# Side-chain replacements in a minibinder against a Tistrella phosphohydrolase

The target was a metal-dependent phosphohydrolase from Tistrella: MSVLYQSSSDLPDLVAGLYERRAHDLYLGEPVTVYEHAVQSAMIAEADGAAPTMIAAALLHDVGQLIRGAAEDAHRLADDEEHARVGGDFLASYFLPEVAEAVRLHVQAKRYLAALDAGYAATLPPAARVALSAGGGAMSQEEATVFRIRRHADTALRLRRYCDRAKQRNLVLPRFRSFAHHVLAAARRD

The starting minibinder was: SEKEDLETLEALFEKAKEIAKNNLTPAEKEALKKFYKQQVDKVAKKHGIDLSKLLKAFEDFLD

The two are predicted to dock like this:
């Protein structure tokens, strides 16, 4: 299979291209596009003083939606777990494990927070609540205990917080490419 | 890499030790053993290595 990307120095262009070409649909159930949501997530992480791996994870956490193409039913449905897995698997080829794993886990992080905080699910938009229920709802005590031992679970929880906040309509946003230095800093080295 | 995968298994074990400082229910212990076995089996198969001693140590720790 041909590889679209051959080195870490090309990585910002590869991911920016995916978002610039494919991320302009409305983020399901939200007043922002996928592109806007990604940039807002990264801005929030950056404003929080997060490391480049966290900022890259925030920027790229929905990349799994873009890999599957805009016309597929999975892209248009709130199948969060598959998008998180696909996105994390894609990122694992190019990024440090913390980035890939946080993205893989960030949907499970929603189930974890719903188990810890009875009010959390009510703060979610309707589409996200449907996705939470479809993905199994709030974690059981046993599931939460397993989640807590996962490597980078704390990073996934921080990512979840940024994602949940990244839904502001009509913000003036920096360009996706303005985060290129964080993308490079988070890249896997051979 | 094998090194990275082994480091992940060790990190899981250390985190399990941390949370086990609180009393875990039998159901929680069983869930942790099942999850760890799945992770160990995946790494063992991927790299063609025997991790049975590591798995047993984890299980013994929770017993």

All structures and binding effects described here were predicted by computation, and none was measured in an experiment.

1. The first mutant carried E28→Q in the binder's second helix. In the starting design, which served as the initial baseline, E28 hydrogen-bonded to target Q141 and T145 and lay against target E142. The complex with the E28→Q variant was predicted to hold together far more tightly than the baseline complex. Q28 still rested on Q141 and T145 and kept the hydrogen bond to T145, but lost the bond to Q141 and the contact with E142. Glutamine is about the size of glutamate but uncharged, so the gain probably came from relieving repulsion with the acidic E142. This mutant became the baseline.

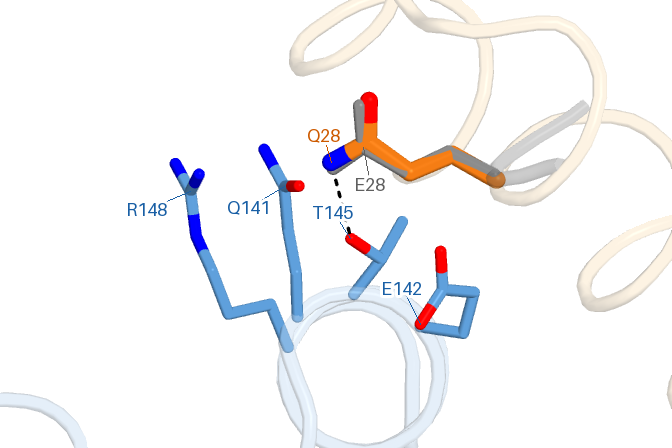
E28→Q is shown with the old side chain in gray, the new one in orange, and target Q141, E142, T145 and R148 in blue. Dashes in these pictures mark polar contacts in a single prediction; the text goes by what most predictions agree on, which may be fewer bonds.

2. A16→L enlarged a residue in the binder's first helix that had only grazed target I149. The binder bearing A16→L fell far short of the baseline in predicted binding. It could not be placed reliably on the target, so there were no new contacts to interpret. One possibility is that the position had too little room for a side chain much larger than a methyl group. A16 was kept.

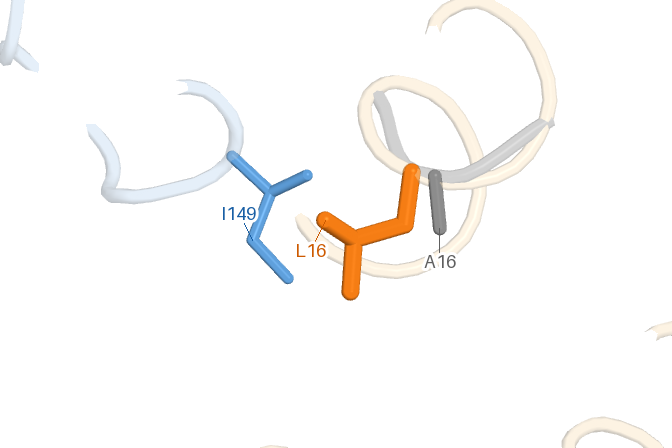
A16→L is shown near target I149, with the mutant laid onto the earlier design's pose.

3. A16→Q exchanged the same alanine, at the edge of target I149, for a longer, polar residue. The prediction suggested that this replacement may render the binder far less potent than the baseline at binding the target. The binder adopted a different pose, in which Q16 just brushed target G29. Since a hydrophobic and a polar replacement had both fared badly, size seemed a likelier cause than polarity. The baseline was unchanged.

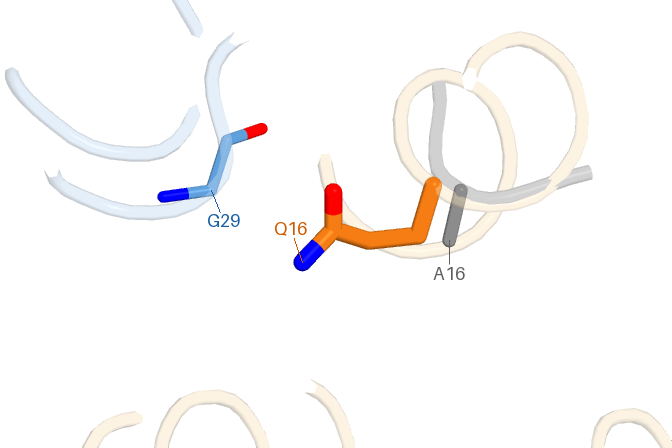
A16→Q is shown near target G29, with the old binder laid onto the new pose.

4. A31→L altered the binder's second helix where alanine sat against target E142. The modelled complex with the A31→L variant was much weaker than the baseline complex. No dependable binding arrangement emerged, which left the cause uncertain. Alanine lets helices approach each other closely, and leucine may have held the binder away from the target helix bearing E142. The replacement was dropped.

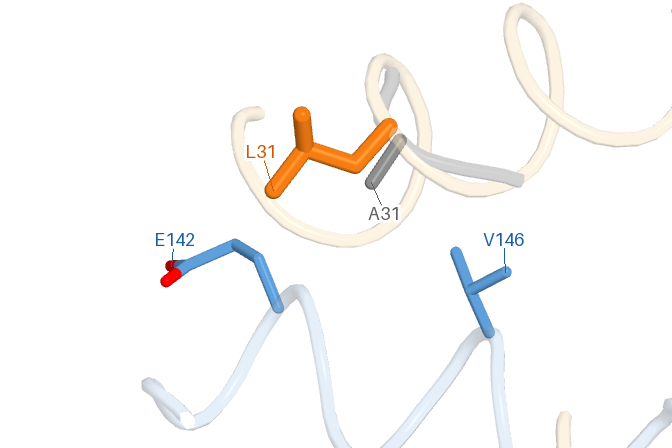
A31→L is shown with target E142 and V146, with the mutant superimposed on the earlier design's pose.

5. E4→K reversed a charge near the start of the binder's first helix, where glutamate formed a salt bridge with R188 in a target loop. The binder bearing E4→K was predicted to underperform the baseline. K4 made only a glancing contact with target D190, and the salt bridge was gone. Farther along the helix, binder T8 no longer nestled against target R151, and binder L12 lost touch with target R150. The salt bridge had probably helped hold this end of the helix against the target's arginines. E4 stayed.

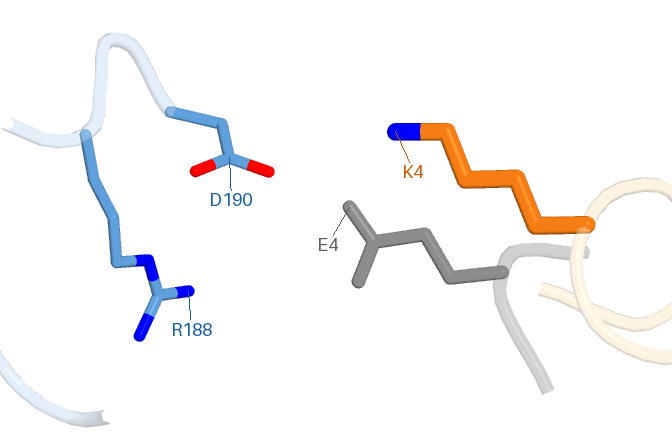
E4→K is shown with target R188 and D190.

6. Q28→D put a shorter, acidic residue in place of the binder glutamine that touched target Q141 and hydrogen-bonded to target T145. By the computation, Q28→D may leave the binder much less potent at binding than the baseline. The binder moved to another pose, with D28 against target P126. This fitted the idea that a negative charge at position 28 was unwelcome near target E142, although the shorter reach could also have contributed. Q28 was retained.

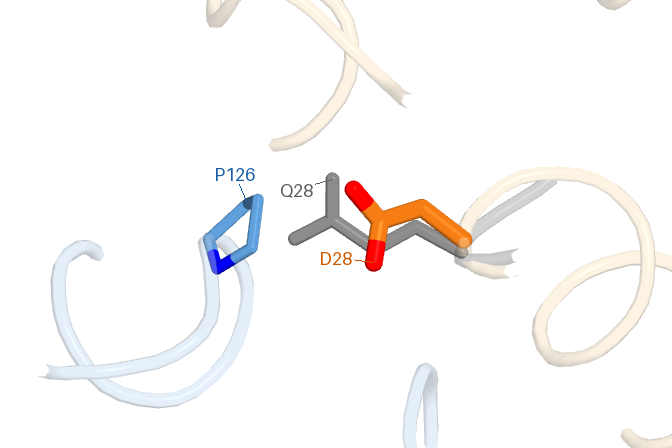
Q28→D is shown with target P126, with the old binder superimposed on the new pose.

7. A27→D changed the neighboring position in the binder's second helix, where alanine leaned on target E142. The target was predicted to bind the A27→D variant less tightly than the baseline. D27 still touched E142, but now brought its own negative charge close to that of the glutamate. Repulsion was the likely cost, showing how a contact can persist while its chemistry turns unfavorable. A27 was kept.

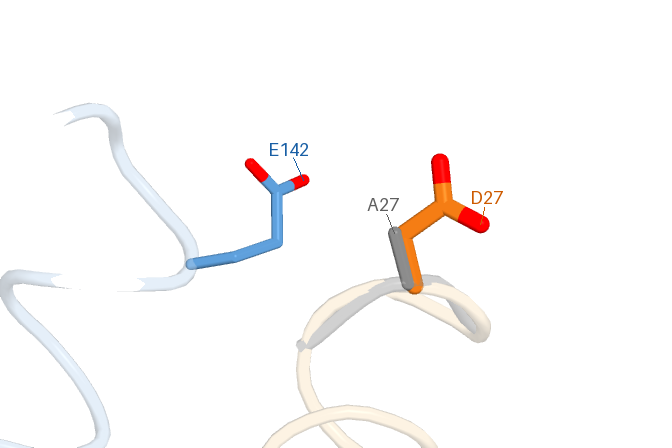
A27→D is shown beside target E142.

8. F35→M replaced an aromatic ring in the binder's second helix that lay across target V146, I149 and R150. In the predictions, the binder bearing F35→M underperformed the baseline by a wide margin. M35 reached V146 and I149 but not R150. Methionine is hydrophobic too, but its slim, flexible chain probably could not stand in for a broad ring spanning both the nonpolar patch and the arginine. F35 remained in place.

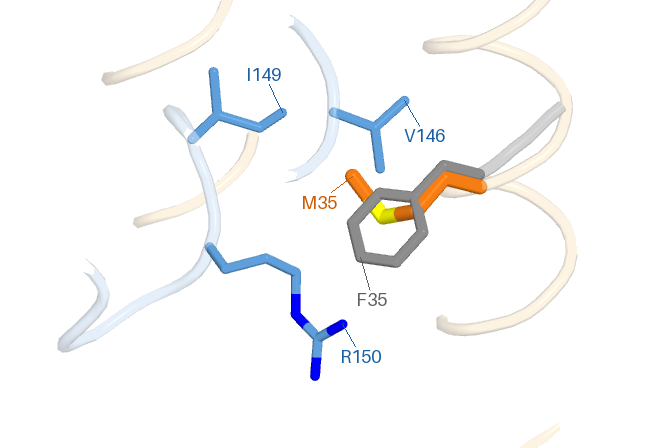
F35→M is shown with target V146, I149 and R150.

9. I19→Y introduced an aromatic residue into the binder's first helix, where isoleucine rested on target I149. The modelling indicated that I19→Y may make the binder far less potent at binding than the baseline. Yet Y19 touched target T145 and R148 as well as I149, and binder A16 settled more closely against I149. These contacts did not explain the loss. The bulky ring or its hydroxyl may have been costly to accommodate, a reminder that touching more of a target need not help. The replacement was not carried forward.

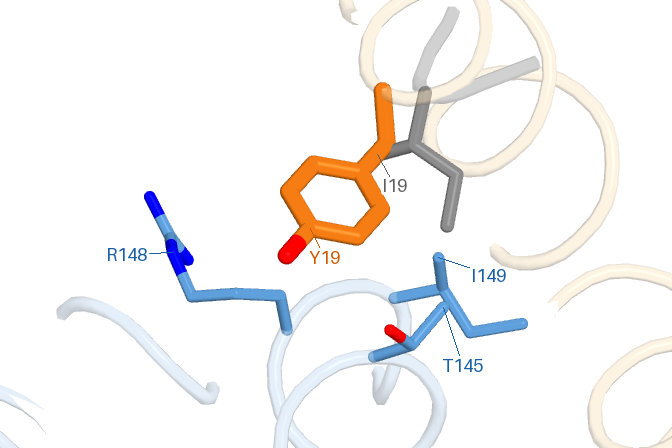
I19→Y is shown with target T145, R148 and I149.

10. L12→R placed a positive charge in the binder's first helix, where leucine lay against target I149 and R150. The complex with the L12→R variant was computed to be less tightly bound than the baseline complex. R12 lost the leucine's close fit against those residues and sat near the positive charge of R150. Repulsion between the arginines, together with the lost packing, was the likely reason. The baseline stayed as it was.

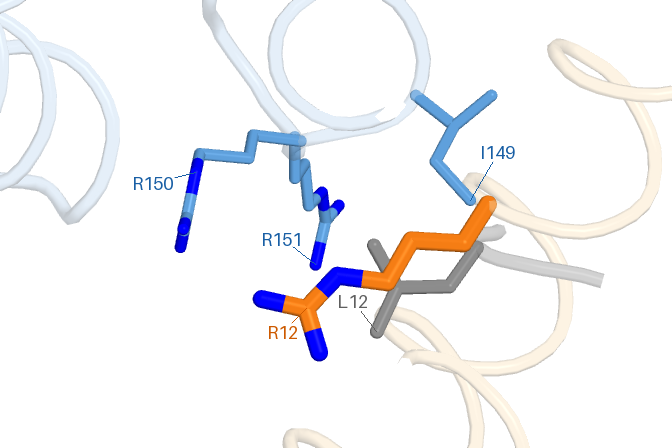
L12→R is shown with target I149, R150 and R151.

11. L32→F enlarged a leucine in the binder's second helix that fitted among target T145, V146 and I149. The binder bearing L32→F performed far below the baseline in predicted binding. Its position on the target was too uncertain for contacts to be assigned. A rigid ring may simply have been the wrong size and shape for the space that leucine filled. L32 was retained.

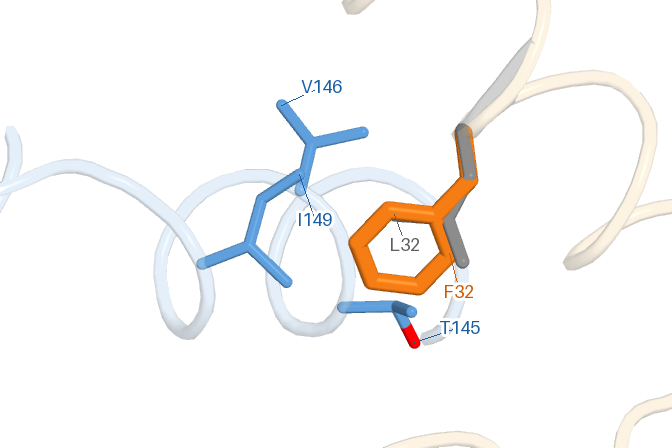
L32→F is shown with target T145, V146 and I149, with the mutant laid onto the earlier design's pose.

12. L12→Q substituted a neutral amide for the binder leucine that contacted target I149 and R150. The prediction suggested that L12→Q may render the binder more potent than the baseline at binding the target. Q12 preserved the contacts with I149 and R150, and binder E4 came to rest against target P97. Glutamine plausibly suited this border between a nonpolar residue and a charged loop, offering methylene groups for packing and a polar tip without arginine's charge. This mutant, carrying both E28→Q and L12→Q, became the baseline.

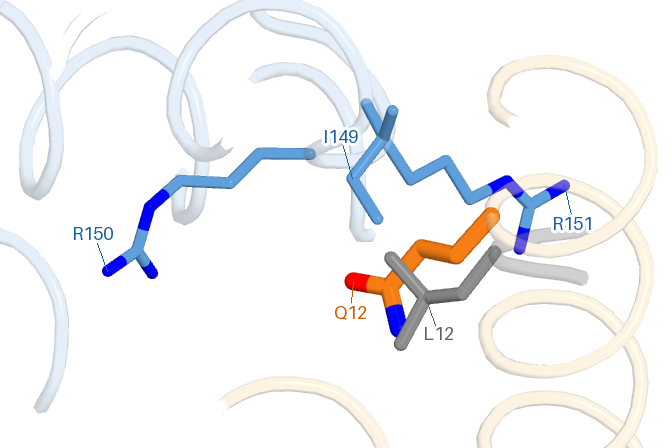
L12→Q is shown with target I149, R150 and R151.

13. Q28→S shortened the binder side chain that lay against target Q141 and T145 and hydrogen-bonded to the latter. The complex with the Q28→S variant was predicted to be about as tight as the baseline complex. S28 touched only T145, without the hydrogen bond, while binder Q12 picked up a contact with target R151. That contact may have offset a loss, but the simplest reading of all the residues tried at position 28 was that avoiding a negative charge mattered more than length or hydrogen bonding. With no clear gain, the baseline kept Q28.

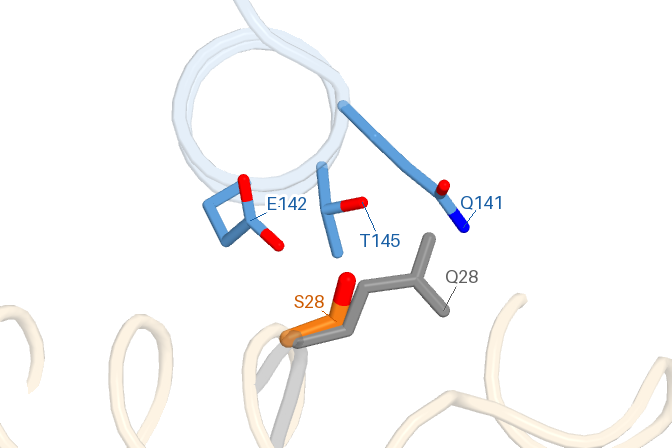
Q28→S is shown with target Q141, E142 and T145.

14. L32→M put an unbranched hydrophobic chain where the binder's leucine met target T145, V146 and I149. The binder bearing L32→M was predicted to underperform the baseline. M32 stayed against T145 but lost V146 and I149, and a new contact between binder Q12 and target R151 apparently did not compensate. Taken with the phenylalanine mutant, this suggested that the site favored leucine's compact, branched shape, and that hydrophobicity alone was not enough. L32 was kept.

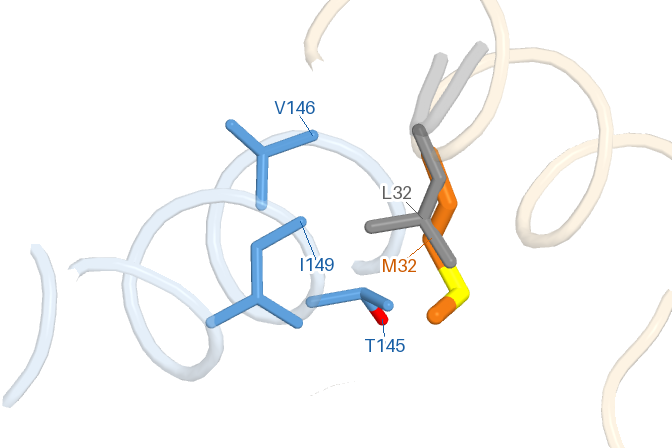
L32→M is shown with target T145, V146 and I149.

15. E4→K was tried again, now in the baseline containing Q12, where binder E4 touched target P97 and formed its salt bridge with target R188. According to the computation, E4→K may leave this binder less potent at binding than the baseline. K4 only skimmed target P97 and R151, and binder Q12 lost its contact with target R150. In both backgrounds, then, lysine removed the salt bridge and loosened contacts farther along the helix, supporting the inference that an acidic residue anchored this end. E4 stayed.

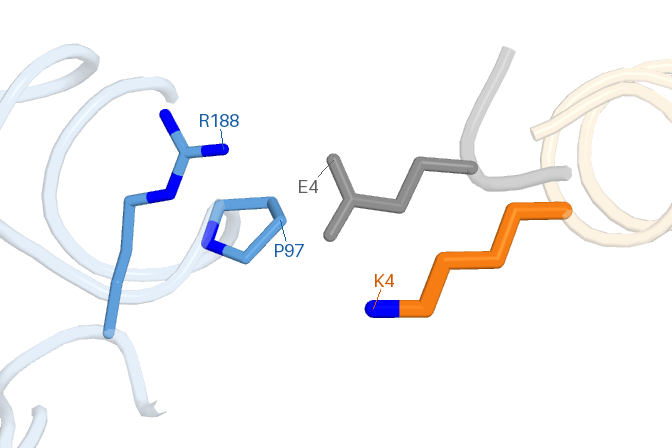
E4→K is shown with target P97 and R188.

16. F35→I exchanged the binder ring that spanned target V146, I149 and R150 for a smaller, branched side chain. The modelled complex with the F35→I variant was far less tightly bound than the baseline complex. I35 reached only V146. As with methionine, an aliphatic side chain seemed to lack the reach and flat surface that phenylalanine supplied. F35 was retained.

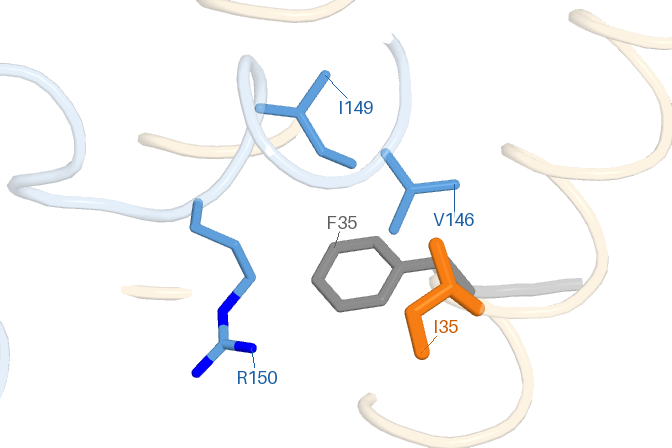
F35→I is shown with target V146, I149 and R150.

The best design overall was mutant 12, which combined E28→Q with L12→Q. It was predicted to bind far better than the starting design, and its interface was modelled with confidence. Its sequence was: SEKEDLETLEAQFEKAKEIAKNNLTPAQKEALKKFYKQQVDKVAKKHGIDLSKLLKAFEDFLD

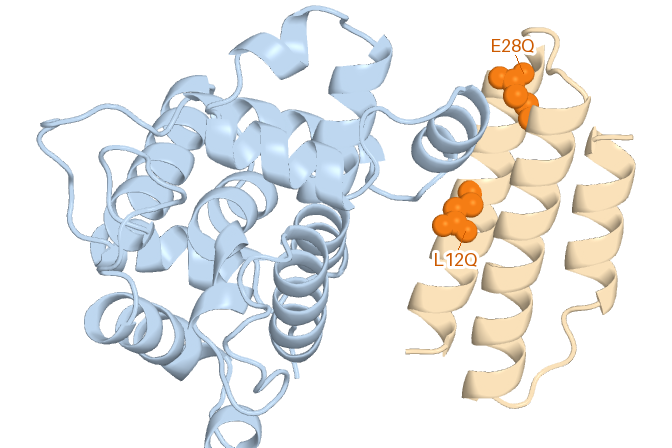
The whole final complex is shown with the target in pale blue, the binder in pale orange, and the side chains that differ from the start as orange spheres.

For this target, the predictions favored a closely fitted hydrophobic center over target V146 and I149. Binder L32 and F35 carried that center, with leucine preferred at position 32 and an aromatic ring that also reached target R150 at position 35. Binder K15, A16 and I19 gathered around target I149. Alanine was favored at binder positions 16 and 31, and added bulk at 16, 19, 31 or 32 brought large predicted losses, as did giving up the ring at 35.

On either side of the center, the predictions favored side chains that respected the target's charges. Near the acidic target E142, that meant uncharged binder residues, with alanine at 27 and glutamine or serine at 28, and no acidic residue at either. Toward the target's basic loops, it meant glutamate at binder position 4 to pair with target R188, and a neutral, polar glutamine at 12 beside target R150. Binder T8 hydrogen-bonded to target R151 and binder A11 rested against it, though neither was varied. Positive charge at binder positions 4 and 12 was predicted to weaken binding and was best avoided.